# Fitting a Minibinder to an ArsR Family Regulator

Let's begin with a methionine. It sits on a helix of our target, an ArsR family transcriptional regulator from Lachnospiraceae, and offers its flexible, oily side chain to two helices of a 93-residue minibinder.

Here is the target: MEHIPSVEEMQTVAMAMKHLGDPVRLRIFWILCHHEVCVMELAEMTQMSSPAVSHHLRLLKTANLICSKRNGKEMYYRAYDSELVNFLHHTIEDIAKITCPQK

And here is the starting binder: SSKILQKAKKKLQKAETLAEVIKALKKLQKKAKGKSKLFRETAKLLIETIEEALAEQEAAEAAGEGASEEEQKFQARFLGQASVNLLMLIENQ

Predicted complex (target, then binder):
Amino acid sequence: MEHIPSVEEMQTVAMAMKHLGDPVRLRIFWILCHHEVCVMELAEMTQMSSPAVSHHLRLLKTANLICSKRNGKEMYYRAYDSELVNFLHHTIEDIAKITCPQK
Amino acid sequence: SSKILQKAKKKLQKAETLAEVIKALKKLQKKAKGKSKLFRETAKLLIETIEEALAEQEAAEAAGEGASEEEQKFQARFLGQASVNLLMLIENQ
């Protein structure tokens, strides 16, 4: 790493980590690191109701971990392509390997 | 690489509660005298953030809306591992 993070950047990382401390929300975030999908597609992938998925998406968006854009009649979501997201994505994969969860 | 951080990481892989994570990070913070200002301030910030998460968990439990034991254990492991990984990144600067 060639830059030194500021305290403000670390505060942002810590708050994002707090929002990702829920396993359902973490799984949704991980999916959005690899896919750009709408609420209905996410609900199908996670076997959840659309309102439940929308709740988690609102929290992830508030934490600046995901963004959305309209494509036709639907809102599509994906994780940001940022150093913050990359750090968190890597941490999730490390934990998944330690617990040995398989799909 | 710091032995203090390596020990904290190993302990936090087995953490099951936010209280255990906070305790481990506070112990690490007490041993951080020789670390950079950024390291020390980040450790303080992580502790404060996880204390807020614990307070929210306790409030949810009081309201009958608490997360399951498995969900709480996952949150503790994630926050513990992410905290140490961040501090290791700062130390390697």
């Amino acid at each position: 790493m060639e830059h030194i993070p500021s305290v403000e950047e670390m505060q942002t990382v810590a708050m994002a980590m707090k929002h990702l401390g829920d396993p359902v929300r973490l799984r949704i975030f991980w999916i959005l690191c690899h896919h750009e999908v709408c609420v209905m597609e996410l609900a199908e992938m996670t076997q959840m109701s659309s309102p439940a998925v929308s709740h988690h998406l609102r929290l992830l968006k508030t934490a600046n971990l995901i963004c959305s854009k309209r494509n036709g009649k639907e809102m599509y979501y994906r994780a940001y392509d940022s150093e913050l997201v990359n750090f968190l994505h890597h941490t999730i994969e490390d934990i998944a390997k330690i617990t040995c969860p398989q799909k | 690489s710091s032995k203090i951080l390596q020990k904290a990481k190993k302990k936090l892989q087995k953490a099951e509660t936010l209280a255990e994570v906070i305790k481990a990070l506070k112990k690490l913070q007490k041993k951080a005298k020789g670390k950079s200002k950024l390291f020390r301030e980040t450790a303080k910030l992580l502790i404060e953030t996880i204390e807020e998460a614990l307070a929210e968990q306790e409030a949810a439990e009081a309201a009958g809306e608490g997360a399951s034991e498995e969900e709480q254990k996952f949150q503790a492991r994630f926050l513990g591992q992410a905290s140490v990984n961040l501090l290791m990144l700062i130390e390697n600067q």

That methionine is the target's Met17, part of a largely hydrophobic surface with the charged Lys18 next door. The binder covers this surface mainly with helices 3 and 4. Every structure we discuss is modeled, and every effect on binding is a computed estimate, untested by experiment. Each trial modifies the current lead, the best design so far, and is compared with it.

## 1. Leu45Tyr

Leu45, on binder helix 3, rests against the target's Met10 and Gln11. With tyrosine here, predicted affinity is about the same, and we keep leucine. The ring meets target Ala14 instead, perhaps trading one useful contact for another.

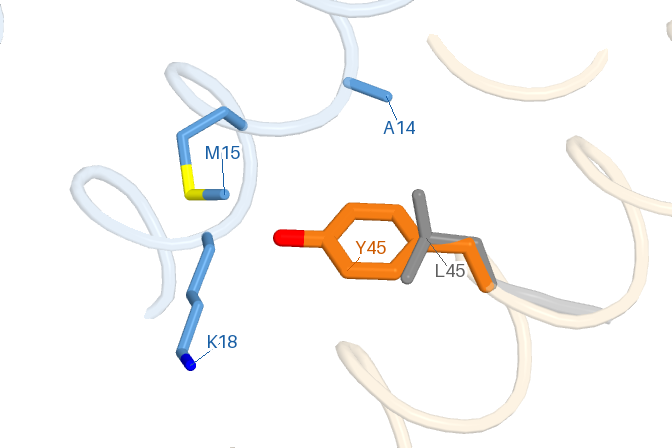
Leu45Tyr, with the old binder laid onto the new pose: old side chain gray, new one orange, and target Ala14, Met15 and Lys18 blue. Only one of the repeated predictions is pictured each time, with dashes for its possible hydrogen bonds; the text goes by what most predictions agree on, which may be fewer bonds.

## 2. Leu38Trp + Ala53Tyr

Both replacements are on helix 3, where Leu38 touches target Pro5 and Ala53 has no steady partner. The result is a large predicted loss. No reliable binding arrangement emerges; the added bulk may be responsible, but we cannot single out either ring.

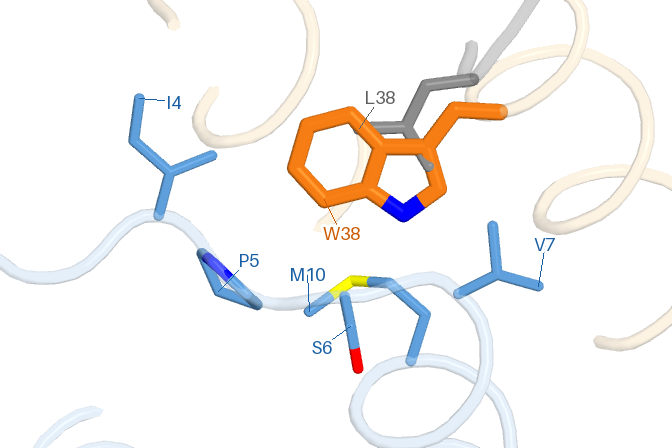
Leu38Trp beside target Ile4 through Val7 and Met10.

## 3. Lys9Ala + Ala82Gly

Lys9, on helix 1, makes no lasting target contact, while Ala82, on helix 4, meets target Met17. The pair is predicted to improve binding and enters the current lead.

Ala9 still has no partner, and Gly82 only grazes target Met17, Phe87 and Thr91. Binder Gln81 gains target Thr91 and Asp94, and binder Leu38 gains Val7, although binder Gln13 loses Ile98. Removing a methyl group may let helix 4 settle closer, but the credit belongs to the pair.

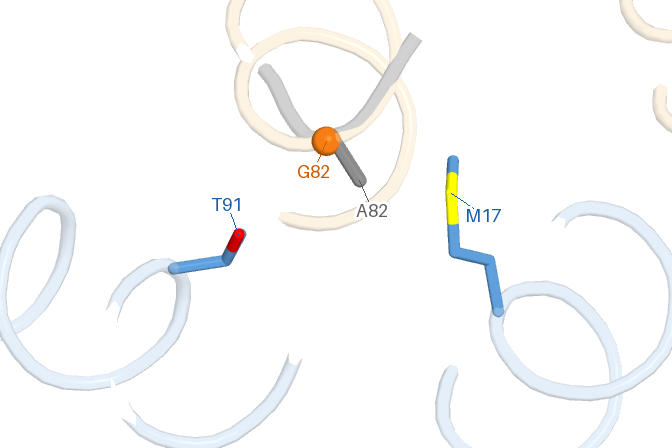
Ala82Gly with target Met17 and Thr91.

## 4. Phe74Leu + Leu89Ala

On helix 4, Phe74 lies against target Pro23 and Leu26, and Leu89 has no regular contact. Predicted affinity falls. Leu74 keeps Leu26 and exchanges Pro23 for Ile98, while Ala89 remains unengaged. Leucine may cover this patch less well, though trimming position 89 could also matter.

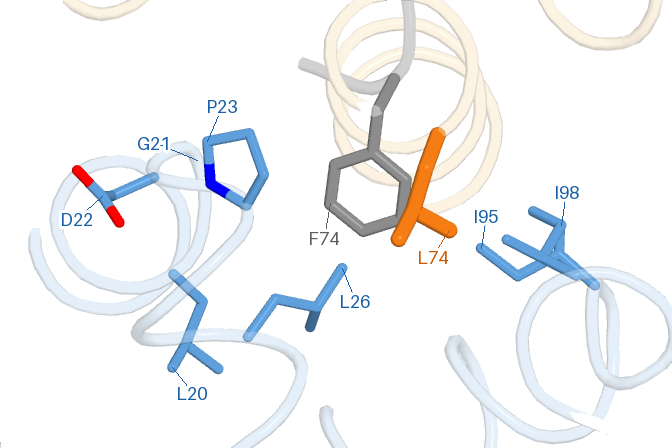
Phe74Leu among target residues including Pro23, Leu26 and Ile98.

## 5. Phe78Tyr + Leu79Ser

Midway along helix 4, Phe78 nestles among target Met17, Leu20, Leu26, Thr91 and Ile95, and Leu79 also touches Met17. These replacements are predicted to impair binding severely. The complex has no dependable modeled structure. Both put hydroxyl groups into oily surroundings, where shedding water is probably costly, but their effects cannot be separated.

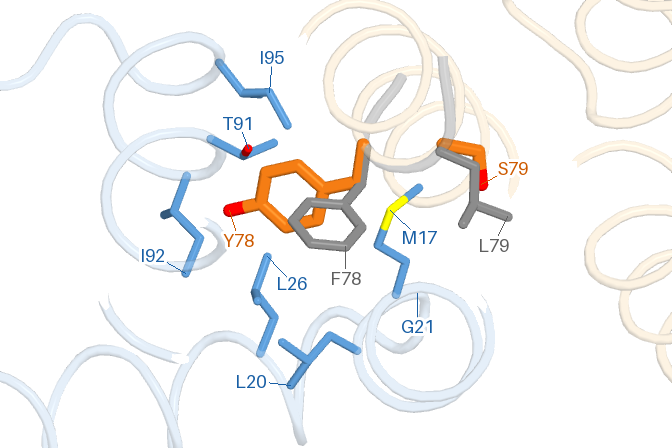
Phe78Tyr + Leu79Ser laid onto the earlier design's pose, near target Met17, Leu20, Leu26 and Ile95.

## 6. Leu46Phe

Back on helix 3, Leu46 just brushes target Ala14 and Met17. Phenylalanine brings a large predicted loss. Notice that the ring makes fuller contact with both residues, so the contacts alone don't explain this. It may crowd the space between the helices.

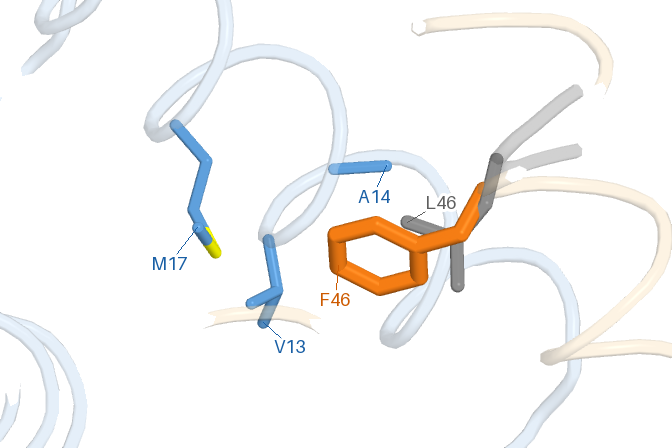
Leu46Phe facing target Val13, Ala14 and Met17.

## 7. Gly82Phe

The binder's Gly82 lightly skims target Met17, Phe87 and Thr91. Put phenylalanine there, and predicted affinity falls steeply. The binder can no longer be placed with confidence, which suggests that helix 4 passes too close to the target to accommodate a ring comfortably.

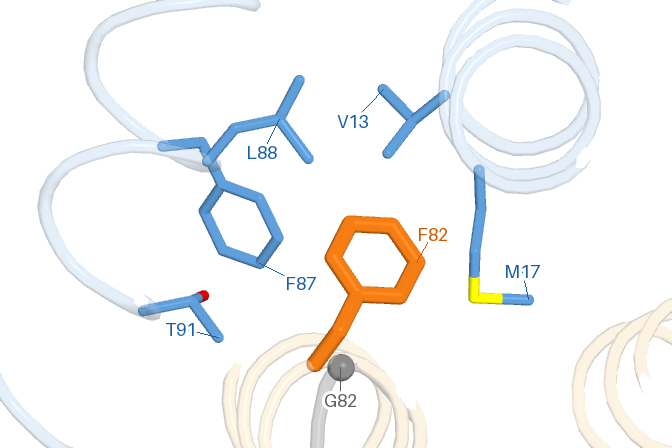
Gly82Phe with target Val13, Met17, Phe87, Leu88 and Thr91.

## 8. Leu46Phe + Leu79Ile

Binder Leu46 is in faint contact with target Ala14 and Met17, and binder Leu79 leans on Met17. Replacing both gives a large predicted loss. Phe46 presses on both its partners, Ile79 retains Met17, and binder Glu41 loses target Val7. Leu46Phe alone could account for the outcome, leaving isoleucine's own effect unknown.

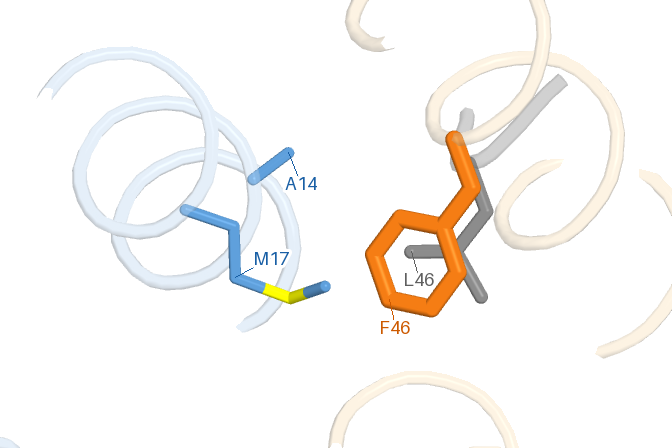
Leu46Phe in the paired variant, with target Ala14 and Met17.

## 9. Leu79Phe

Now we replace only Leu79, the helix 4 neighbor of target Met17. Phenylalanine is predicted to impair binding, so leucine stays. The ring touches Met17 and finds no new partner. In this setting, it seems to add bulk without covering more of the target.

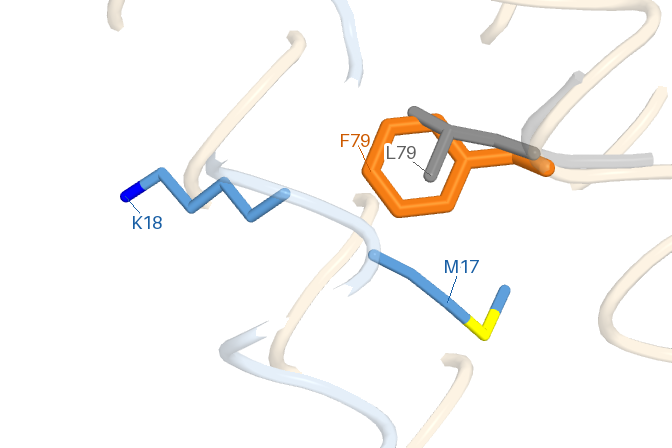
Leu79Phe beside target Met17 and Lys18.

## 10. Thr42Met

Thr42, on helix 3, sits against target Met10. With methionine, predicted affinity falls sharply. The Met10 contact survives, but binder Leu38 and Glu41 lose target Pro5 and Val7, respectively. The longer side chain may push the target's amino-terminal stretch away.

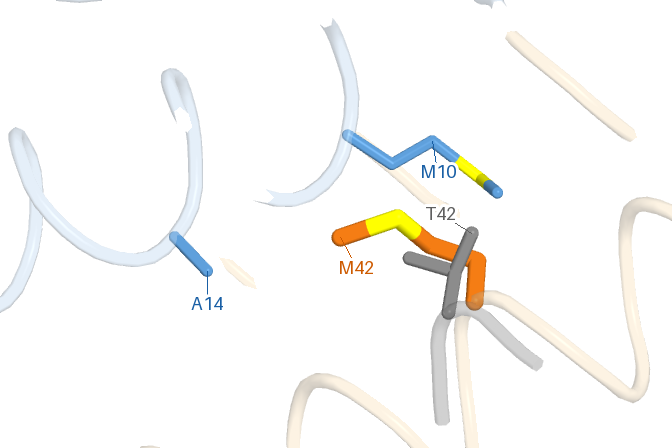
Thr42Met with target Met10 and Ala14.

## 11. Glu71Val

Early in helix 4, Glu71 lies alongside target Pro23. Valine produces a predicted loss. It still touches Pro23, so the contacts offer no explanation. One possibility is valine's weaker tendency to form a helix.

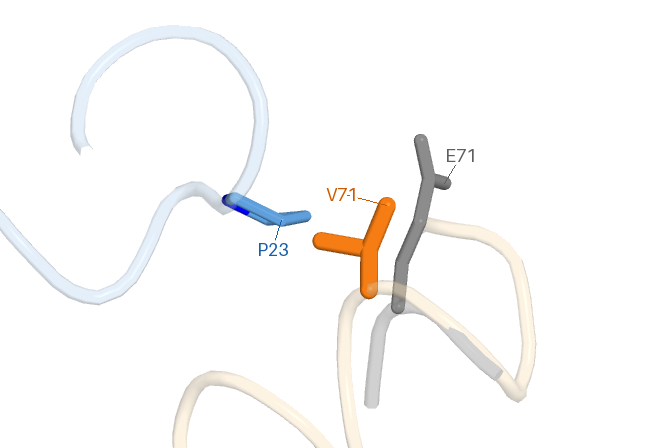
Glu71Val next to target Pro23.

## 12. Gln93Leu

Gln93, in the binder's terminal loop, makes glancing contact with target Met1, His3, Ile4 and Pro5. Leucine leaves predicted binding essentially unchanged and is not kept. It settles against Pro5, and binder Thr49 gains target Met15, while binder Gln81 loses target Thr91. These shifts may cancel out.

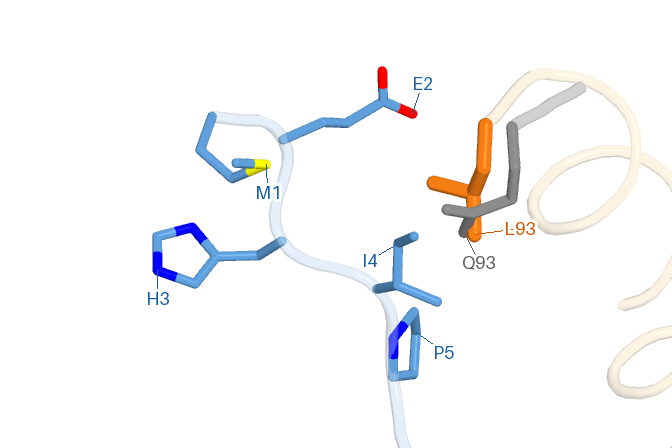
Gln93Leu near target Met1 through Pro5.

## 13. Phe74Met

We return to binder Phe74, which touches target Pro23 and Leu26. Predicted affinity holds roughly steady with methionine, and the current lead stands. Met74 contacts target Ile95 instead. A long, flexible side chain may find alternative packing here more readily than branched leucine, although leucine was tried only in a pair.

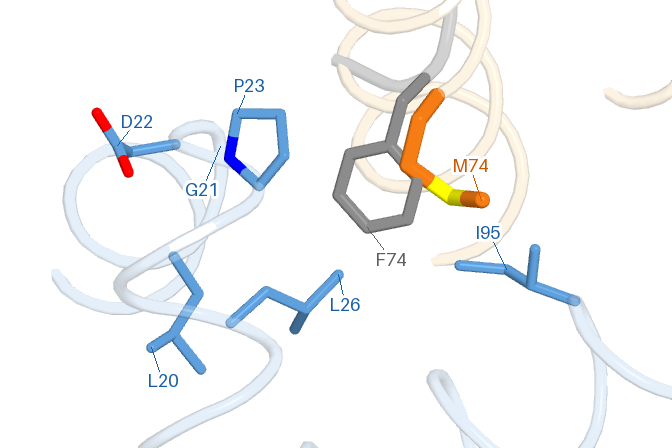
Phe74Met among target residues including Pro23, Leu26 and Ile95.

## 14. Glu52Asp

Glu52, on helix 3, forms a salt bridge with target Lys18. Shortening it to aspartate makes little predicted difference, and glutamate remains. Asp52 hardly reaches the lysine, so this bridge looks dispensable, perhaps because binder Glu56 also pairs with Lys18.

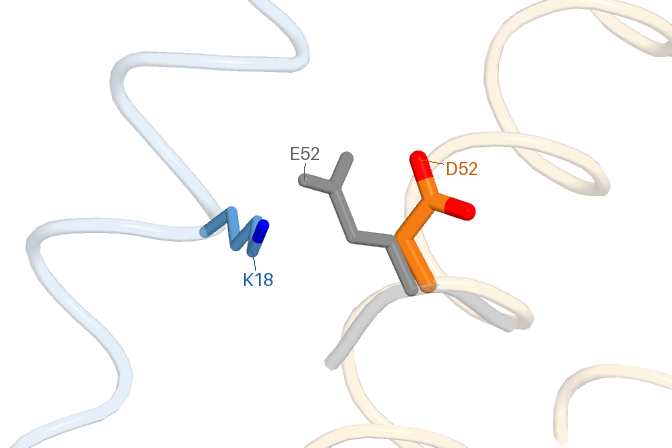
Glu52Asp opposite target Lys18.

## 15. Glu71Val + Gly82Phe

On helix 4, Glu71 meets target Pro23, while Gly82 grazes target Met17, Phe87 and Thr91. Together, the replacements are predicted to impair binding greatly. Val71 keeps Pro23, and Phe82 lodges among target Val13, Met17, Phe87 and Leu88, but helix 3 loses contacts with target Pro5 and Val7. The ring may act as a wedge, consistent with its large predicted cost alone.

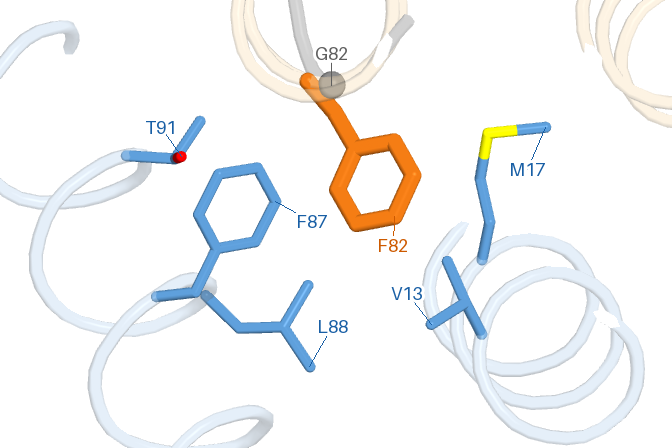
Gly82Phe in the paired variant, with target Val13, Met17, Phe87, Leu88 and Thr91.

## 16. Glu56Pro

Glu56 supplies helix 3's other salt bridge to target Lys18. With proline, we get a predicted loss. Pro56 has no stable target contact. Proline both removes the charge and tends to disrupt helices, and either could be responsible.

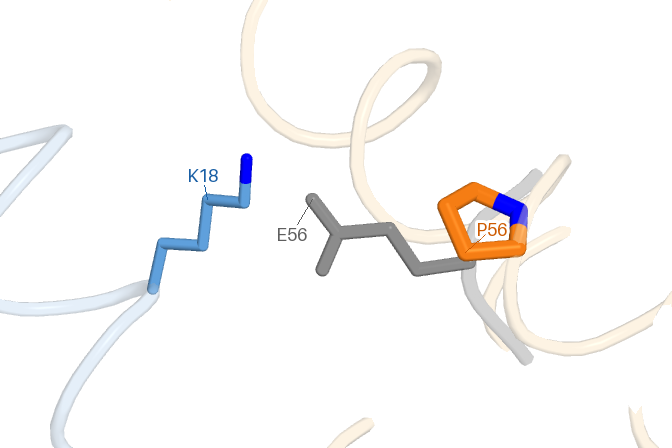
Glu56Pro with target Lys18.

## 17. Gln75Ile

Gln75, on helix 4, lies over target Gly21. Isoleucine gives a predicted gain and joins the current lead. It spans target Gly21, Asp22 and Pro23. Binder Leu45 and Arg77 gain target Ala14 and Ile95, respectively, while binder Glu41 loses Val7. Glycine leaves the target's backbone accessible, and a compact hydrophobic side chain probably covers it better than a polar amide.

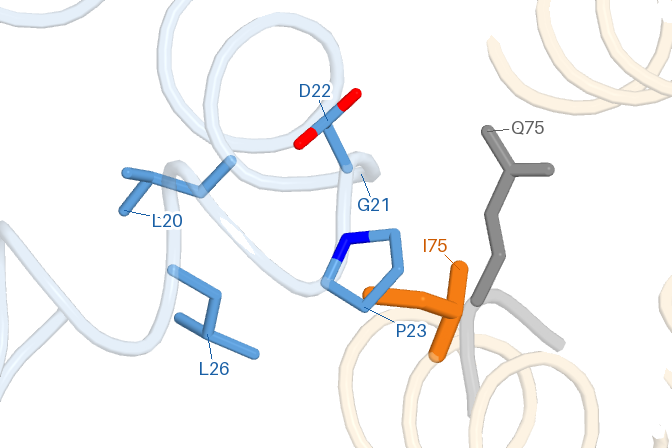
Gln75Ile with target Leu20 through Pro23 and Leu26.

## 18. Leu79Phe

Binder Leu79 still rests on target Met17, now with Ile75 one helical turn away. Predicted affinity rises with phenylalanine, and we keep it. The ring now reaches target Lys18 and Gly21 as well as Met17. Only Gln75Ile distinguishes this from trial 9, so isoleucine may give the ring room or steer it into a better position.

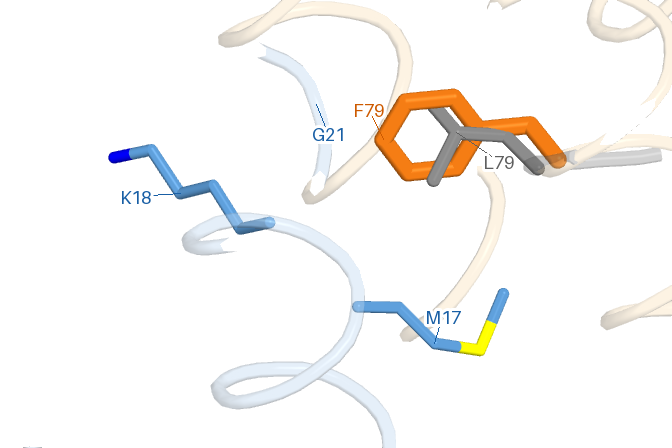
Leu79Phe with target Met17, Lys18 and Gly21.

## What this target wants

The best design carries Lys9Ala + Gln75Ile + Leu79Phe + Ala82Gly, with a confidently modeled interface and a large predicted gain over the start.

Its sequence is: SSKILQKAAKKLQKAETLAEVIKALKKLQKKAKGKSKLFRETAKLLIETIEEALAEQEAAEAAGEGASEEEQKFIARFFGQGSVNLLMLIENQ

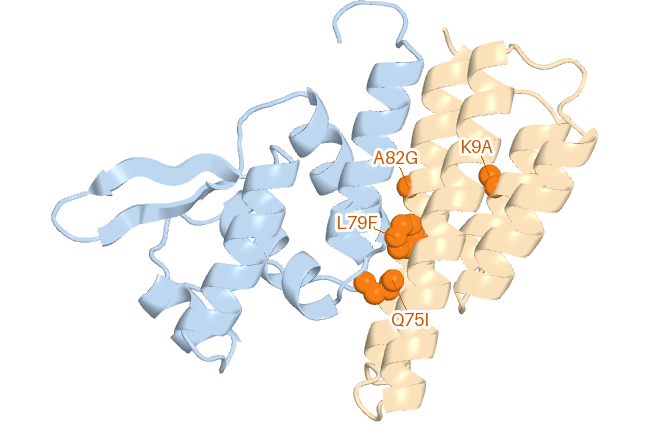
The final complex, with the target pale blue, the binder pale orange and side chains that differ from the start as orange spheres.

So what do we take away? The predictions favor a hydrophobic face on helix 4. Binder Phe78 sits among target Met17, Leu20, Leu26 and the helix bearing Ile95, while Ile75 and Phe79 together cover the target from Met17 to Pro23. Position 74 accepts phenylalanine or methionine, position 71 prefers glutamate to valine, and position 82 does best small. Binder Gln81, Asn85, Leu86 and Ile90 extend the modeled interface, but were never varied.

On helix 3, the predictions favor keeping the modest side chains of Leu38, Thr42 and Leu46, with Glu56 facing target Lys18. Positions 45 and 52 appear more forgiving.

They argue against extra bulk at binder positions 42, 46 and 82, proline at 56, and adding hydroxyls at 78 and 79 together. They also ask us to judge a side chain with its neighbors: Phe79 is a predicted loss beside Gln75 and a predicted gain beside Ile75.